Single replacements in a minibinder against a Rhodospirillales PAS domain-containing protein

An aspartate, set in a loop between an isoleucine and a proline, placed a negative charge amid the nonpolar side chains of the binding site. The target was a PAS domain-containing protein from Rhodospirillales, possibly a single domain of it, and the binder was a helical minibinder of 67 residues. All structures and binding outcomes described here were computed, not measured.

Target sequence: MPNYDYASSLIDFSDAPDEILRVLKIWQDHKPAQGNPYKNEIDPLRYRKHLGRFCVVEIQKNPLDFIYRLDGTEISSSSNEDLRGKSILDGTPSEIYQEHFEEFKITFEAGIPQIWKIFYKELETCHYLRLILPFAQNNAAPEDSPSYFMTYCYSLLSPEGHFEASRHSTSNI

Starting binder sequence: MTDAEIRAEIDRDIADFLKRLAKTNPERAAALREFFEETAADAKRKGQSEESLRHLVTTVIRMHELR

The predicted pose of the binder on its target:
Amino acid sequence: MPNYDYASSLIDFSDAPDEILRVLKIWQDHKPAQGNPYKNEIDPLRYRKHLGRFCVVEIQKNPLDFIYRLDGTEISSSSNEDLRGKSILDGTPSEIYQEHFEEFKITFEAGIPQIWKIFYKELETCHYLRLILPFAQNNAAPEDSPSYFMTYCYSLLSPEGHFEASRHSTSNI
Amino acid sequence: MTDAEIRAEIDRDIADFLKRLAKTNPERAAALREFFEETAADAKRKGQSEESLRHLVTTVIRMHELR
Repeated sequence: MPNYDYASSLIDFSDAPDEILRVLKIWQDHKPAQGNPYKNEIDPLRYRKHLGRFCVVEIQKNPLDFIYRLDGTEISSSSNEDLRGKSILDGTPSEIYQEHFEEFKITFEAGIPQIWKIFYKELETCHYLRLILPFAQNNAAPEDSPSYFMTYCYSLLSPEGHFEASRHSTSNI
Repeated sequence: MTDAEIRAEIDRDIADFLKRLAKTNPERAAALREFFEETAADAKRKGQSEESLRHLVTTVIRMHELR
């Protein structure tokens, strides 16, 4: 039997905090009329107010996997391991592999922005939102599946969604 | 590494990146130069460590290079 305390669910954007909606608006403002924004719209100047809580994930297909290309662990003043080039599962406790992978798989299949509300009580109470924003490969056709995600995490344990500098990255959970 | 050594690394990384970018996109290079200058000044005003600034600079460069 599983020996962990984990729950996740999709929530509506109508329930999202303003900070999440501001990030979504940047994404919406730079998408084409049909399809998702291209990878080259992942622009640090546009997202500058939110940089510390982003990751970028490449979506590999056949077989499906999700590989970090940018790990947004700005909270590490020093010692957090850089997850670039590793699967989202490599930084995740093994007891929640299925749930974690499924969240990304569902979002990939939907091909639109989604917010996951995540609770995990194993280390400390981790209670946060993960916004997942799909991006197309540069020059992709509008009907092509997404090739990248930008993720943005917002702590529900803080009034403004901040993760404290001494906490480990939540990008893996 | 000392703070001075960390800051020298930051400055080299920014200069190398902006030099490469300016060859193909000088307007973009100018915008990112201003951003890095503002970011470094803000970090100093807030008392942020040189290591913290290095992480932010690295993130910006990597994010741009993913494009």

Each mutant was compared with the parent sequence, meaning the best design up to that point, and a replacement was carried forward only where stated.

Binder arginine 67 was changed to isoleucine. This terminal loop residue had formed a salt bridge with target Asp43, and had rested against target Asn40 while hydrogen bonding to its backbone. Carrying isoleucine, the mutant was probably a far weaker binder than the parent sequence. Ile67 touched target Asn40 and Ile42, but nonpolar contact apparently could not replace the combined hydrogen bond and charge pairing.

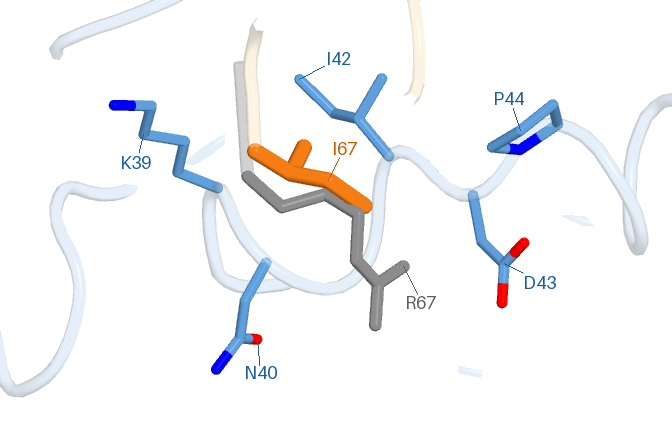
Binder arginine 67 (gray) to isoleucine (orange), with target residues including Asn40, Ile42 and Asp43 in blue. Dashes in these pictures mark polar contacts in a single prediction; the text goes by what most predictions agree on, which may be fewer bonds.

In binder helix 3, leucine 66 was changed to tyrosine. The leucine had lain against target Val56 and Arg69, with a backbone hydrogen bond to Lys39. Predicted binding went down relative to the parent sequence. Tyr66 kept the hydrogen bond and the Arg69 contact but lost Val56, suggesting that a large, flat ring fitted there less well than a branched aliphatic group.

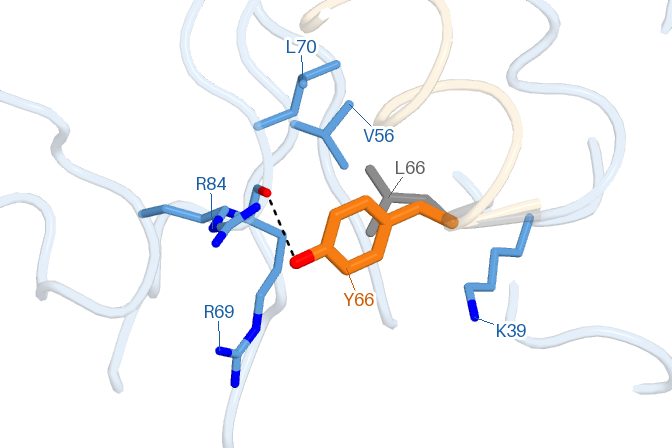
Leucine 66 to tyrosine, with target Lys39, Val56 and Arg69.

Binder arginine 67, the partner of target Asn40 and Asp43, was changed to aspartate. The likely effect was that binding became much weaker. The mutant could not be placed reliably on the target, so its contacts were unknown. A short acidic side chain would be expected to forfeit the arginine's bonds and might repel Asp43.

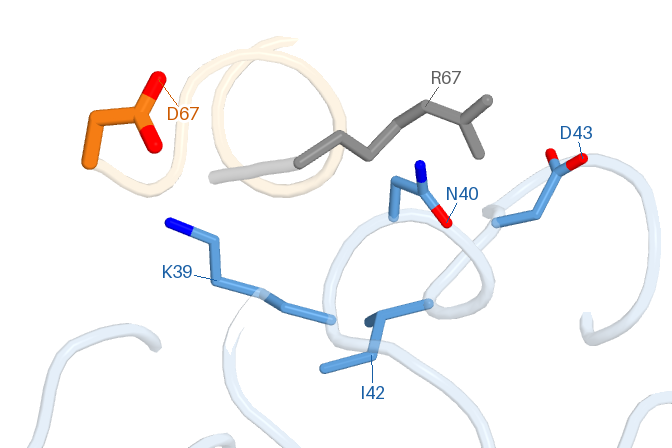
Arginine 67 to aspartate, overlaid on the parent's pose, with target Asn40 and Asp43.

Glutamate 51 of binder helix 3, which had no consistent contact with the target, was changed to threonine. With this replacement, the mutant probably bound about as well as the parent sequence. Thr51 also stayed clear of the target, which plausibly explained why removing the charge mattered little.

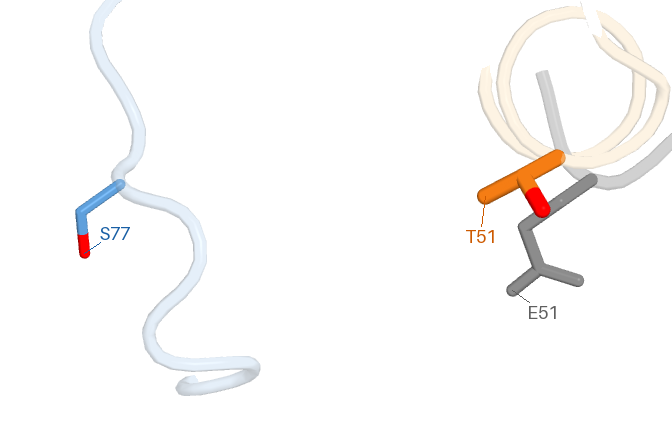
Glutamate 51 to threonine, with target Ser77.

The neighbouring binder residue, serine 52, likewise without a stable target contact, was changed to leucine. Modelled binding went up, and this mutant became the parent sequence. Leu52 reached target Glu74, while binder His55 gained hydrogen bonds to the backbone of target Gly72 and Thr73; binder Leu56 lost contact with target Leu51. The longer side chain may have helped seat this end of helix 3 against the target.

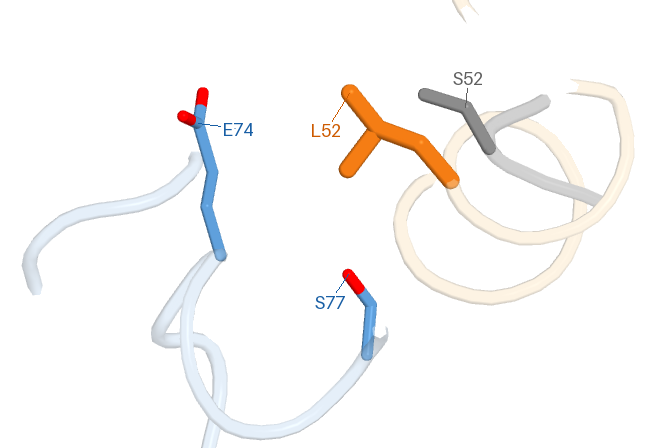
Serine 52 to leucine, with target Glu74 and Ser77.

Binder leucine 52, now lying against target Glu74, was changed to lysine. The likely result was binding neither stronger nor weaker. Lys52 only grazed target Ser77 and formed no salt bridge with Glu74, but the binder's His55 bonds persisted and its Leu56 regained target Leu51. Direct contact with Glu74 therefore seemed dispensable, and either long side chain served.

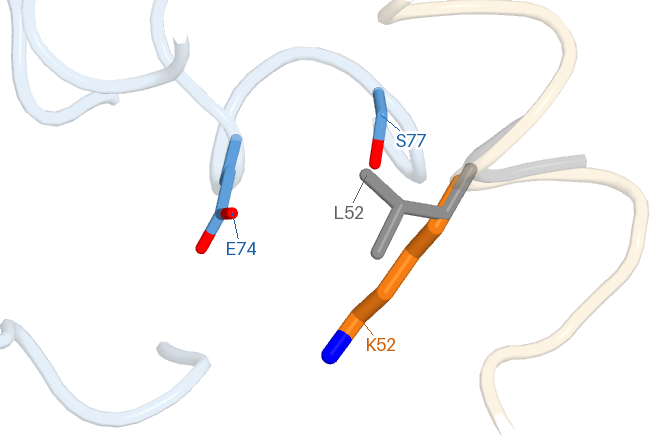
Leucine 52 to lysine, with target Glu74 and Ser77.

Binder arginine 67, bonded to target Asp43 and the Asn40 backbone, was changed to lysine. Carrying lysine, the binder was predicted to hold the target far more weakly than the parent sequence. Lys67 preserved the salt bridge but not the hydrogen bond to Asn40, and binder His55 lost a hydrogen bond to target Ser76. Positive charge alone appeared insufficient, perhaps because only the broad guanidinium group of arginine could bond to Asp43 and Asn40 together.

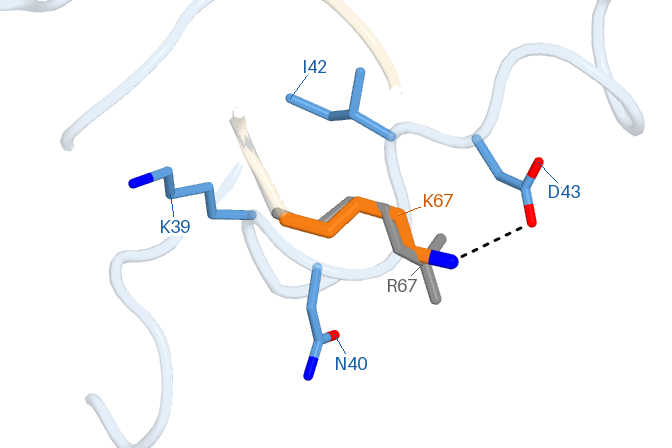
Arginine 67 to lysine, with target Asn40 and Asp43.

In binder helix 3, arginine 62 was changed to leucine. It had formed a salt bridge with target Asp82 and lain against Leu70 and the similarly charged Arg84. Computed binding fell relative to the parent sequence. Leu62 still touched Leu70 and Arg84, but losing the salt bridge presumably outweighed any relief from repulsion. Binder Leu52 and His55 also parted from target Glu74 and Gly72, respectively.

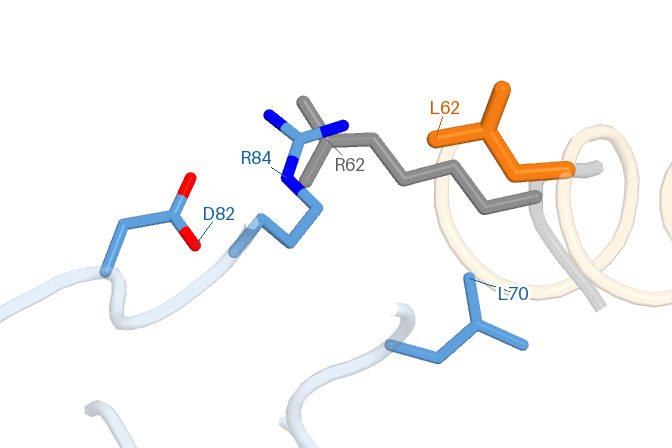
Arginine 62 to leucine, with target Leu70, Asp82 and Arg84.

The same arginine 62, paired with target Asp82, was changed to lysine. The expected effect was a large weakening of binding. Lys62 stayed against target Leu70 and Arg84 without bridging to Asp82, and the same binder Leu52 and His55 contacts disappeared. A positive charge left beside Arg84 with no compensating partner may explain why lysine fared worse than leucine.

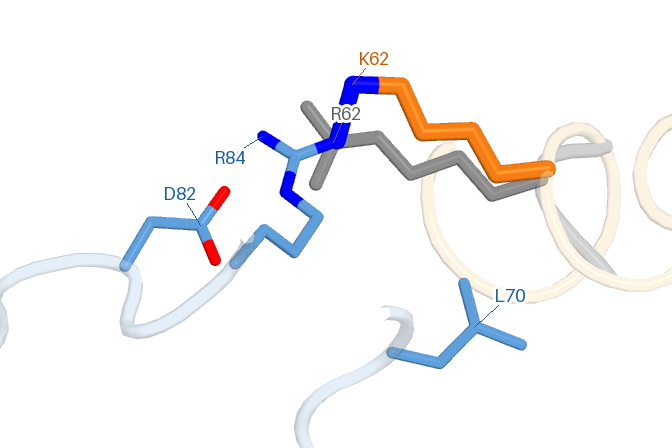
Arginine 62 to lysine, with target Leu70, Asp82 and Arg84.

Histidine 64 of binder helix 3, which had rested on target Pro44, was changed to glutamate. The mutant was probably a stronger binder and became the parent sequence, retaining Leu52. Glu64 lost the proline contact and sat near the like charge of target Asp43, so its own contacts did not explain the result. The benefit may have been indirect: binder Leu56 regained target Leu51 and binder Arg67 added a backbone hydrogen bond to target Asn138, although other contacts were lost.

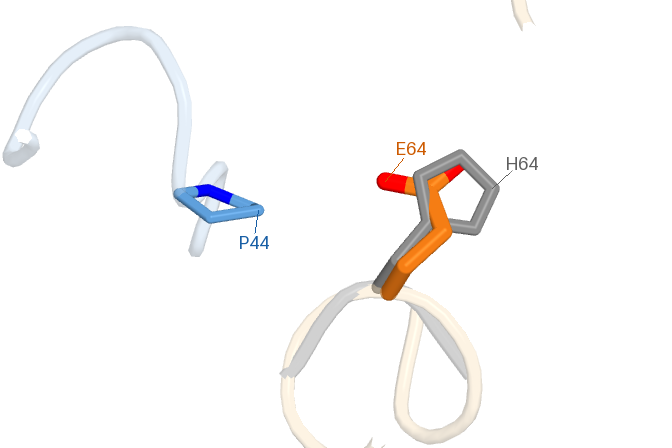
Histidine 64 to glutamate, with target Pro44.

In binder helix 2, glutamate 34, which made no lasting target contact, was changed to alanine. Predicted binding stayed about level with the parent sequence. Ala34 did not engage the target either, suggesting that this side chain contributed little to the interface.

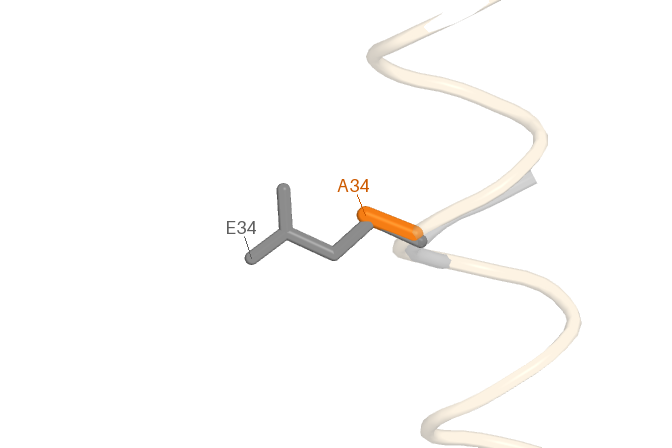
Glutamate 34 to alanine, with no target residue near enough to be drawn.

Binder arginine 62, in contact with target Leu70, Asp82 and Arg84, was changed to aspartate. The likely effect was that binding weakened. Asp62 touched only Leu70 and did not pair with Arg84 despite their opposite charges, while binder Leu52 and His55 again left target Glu74 and Gly72. As with leucine and lysine, the missing bridge to Asp82 was a plausible cause.

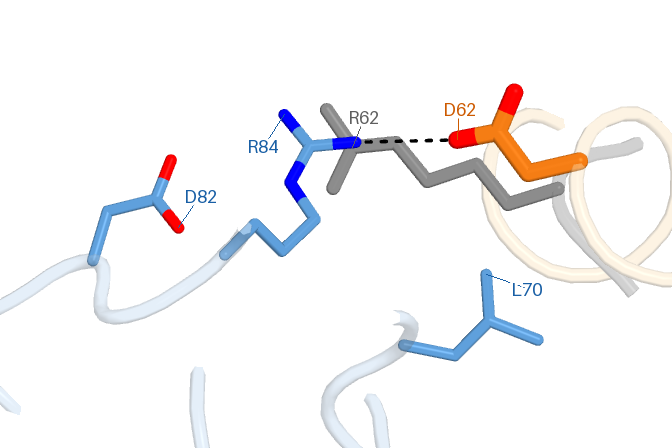
Arginine 62 to aspartate, with target Leu70, Asp82 and Arg84.

Binder arginine 67, which now engaged target Asn138 as well as Asn40 and Asp43, was changed to serine. Carrying serine, the mutant probably bound far less tightly than the parent sequence. Ser67 merely leaned on Asn40, and binder Leu52 and Leu56 lost their target contacts. A small hydroxyl side chain was presumably unable to span the arginine's polar partners.

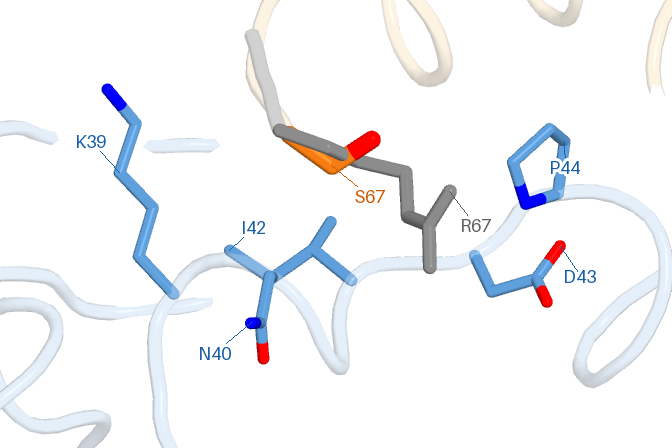
Arginine 67 to serine, with target Asn40 and Asp43.

Threonine 59 of binder helix 3, which had touched target Leu70, was changed to leucine. Modelled binding was essentially flat against the parent sequence. Leu59 reached target Leu51 as well as Leu70, but binder His55 lost target Gly72 and binder Leu66 lost target Arg69. The added hydrophobic contact and these losses may have cancelled out.

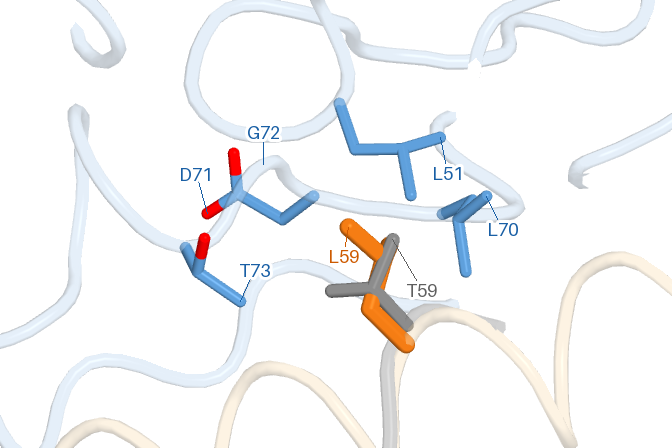
Threonine 59 to leucine, with target Leu51, Leu70 and Gly72.

Binder arginine 67, with its bonds to target Asn40, Asp43 and Asn138, was changed to leucine. The predicted effect was much weaker binding. No dependable arrangement of the complex emerged, leaving no contacts to interpret. Like isoleucine, leucine offered neither a charge nor a side-chain hydrogen bond donor, which probably accounted for the decline.

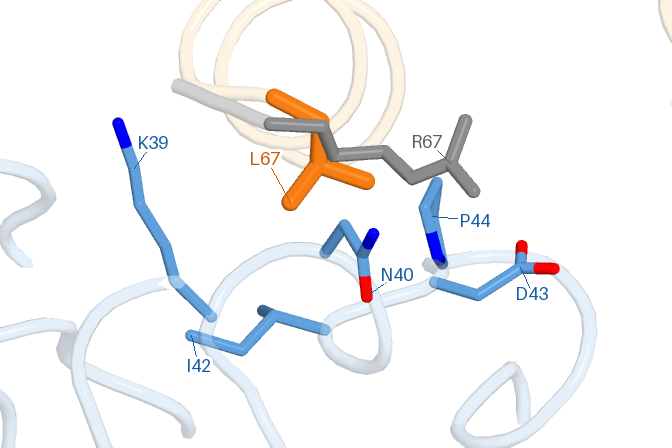
Arginine 67 to leucine, with target Asn40, Ile42 and Asp43.

In binder helix 2, phenylalanine 35, which had lain against target Leu45 and Arg48, was changed to leucine. This mutant was probably a far stronger binder than the parent sequence, and the replacement was kept. Leu35 retained those contacts and added target Pro44. Binder Ala31 now met target Leu45, binder Val60 met target Leu51, and binder His55 hydrogen bonded to the backbone of target Asp71. The smaller side chain may have let both helices settle more closely onto the target.

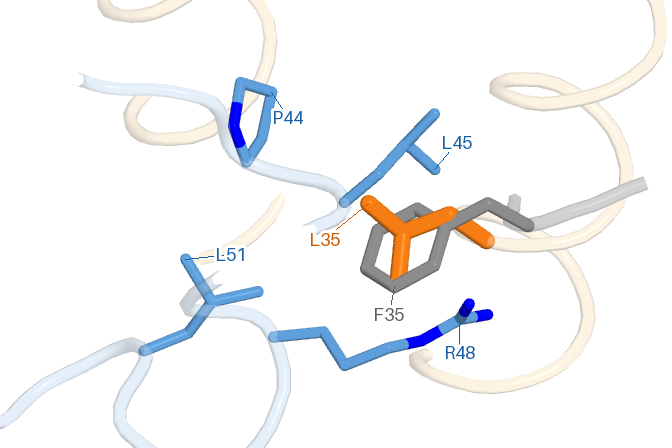
Phenylalanine 35 to leucine, with target Pro44, Leu45, Arg48 and Leu51.

The best design in the series combined serine 52 to leucine, histidine 64 to glutamate and phenylalanine 35 to leucine. It ranked far above the starting binder in predicted binding, and its interface was modelled with confidence.

Final binder sequence: MTDAEIRAEIDRDIADFLKRLAKTNPERAAALRELFEETAADAKRKGQSEELLRHLVTTVIRMEELR

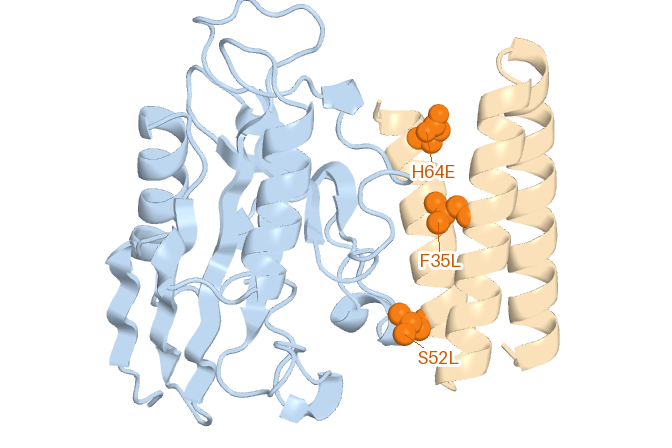
The final complex, with the target in pale blue, the binder in pale orange and side chains differing from the start as orange spheres.

Overall, the predictions favored a binder with arginine at position 67, to engage target Asp43 and the Asn40 backbone, and at position 62, to pair with target Asp82. They preferred leucine to the aromatic residues compared at position 35, over target Pro44 and Leu45, and at position 66, against target Val56. Binder Leu32, Leu56, Val60 and Met63 supplied further nonpolar contact, Arg28 paired with target Asp43, and His55 bonded to the target backbone from Asp71 to Thr73, although none of these was varied. Leucine or lysine was favored over serine at binder position 52, and glutamate over histidine at 64, while positions 34, 51 and 59 tolerated the replacements tried. The predictions argued against bulky rings at 35 and 66 and against giving up Arg62 or Arg67, even for a lysine of the same charge.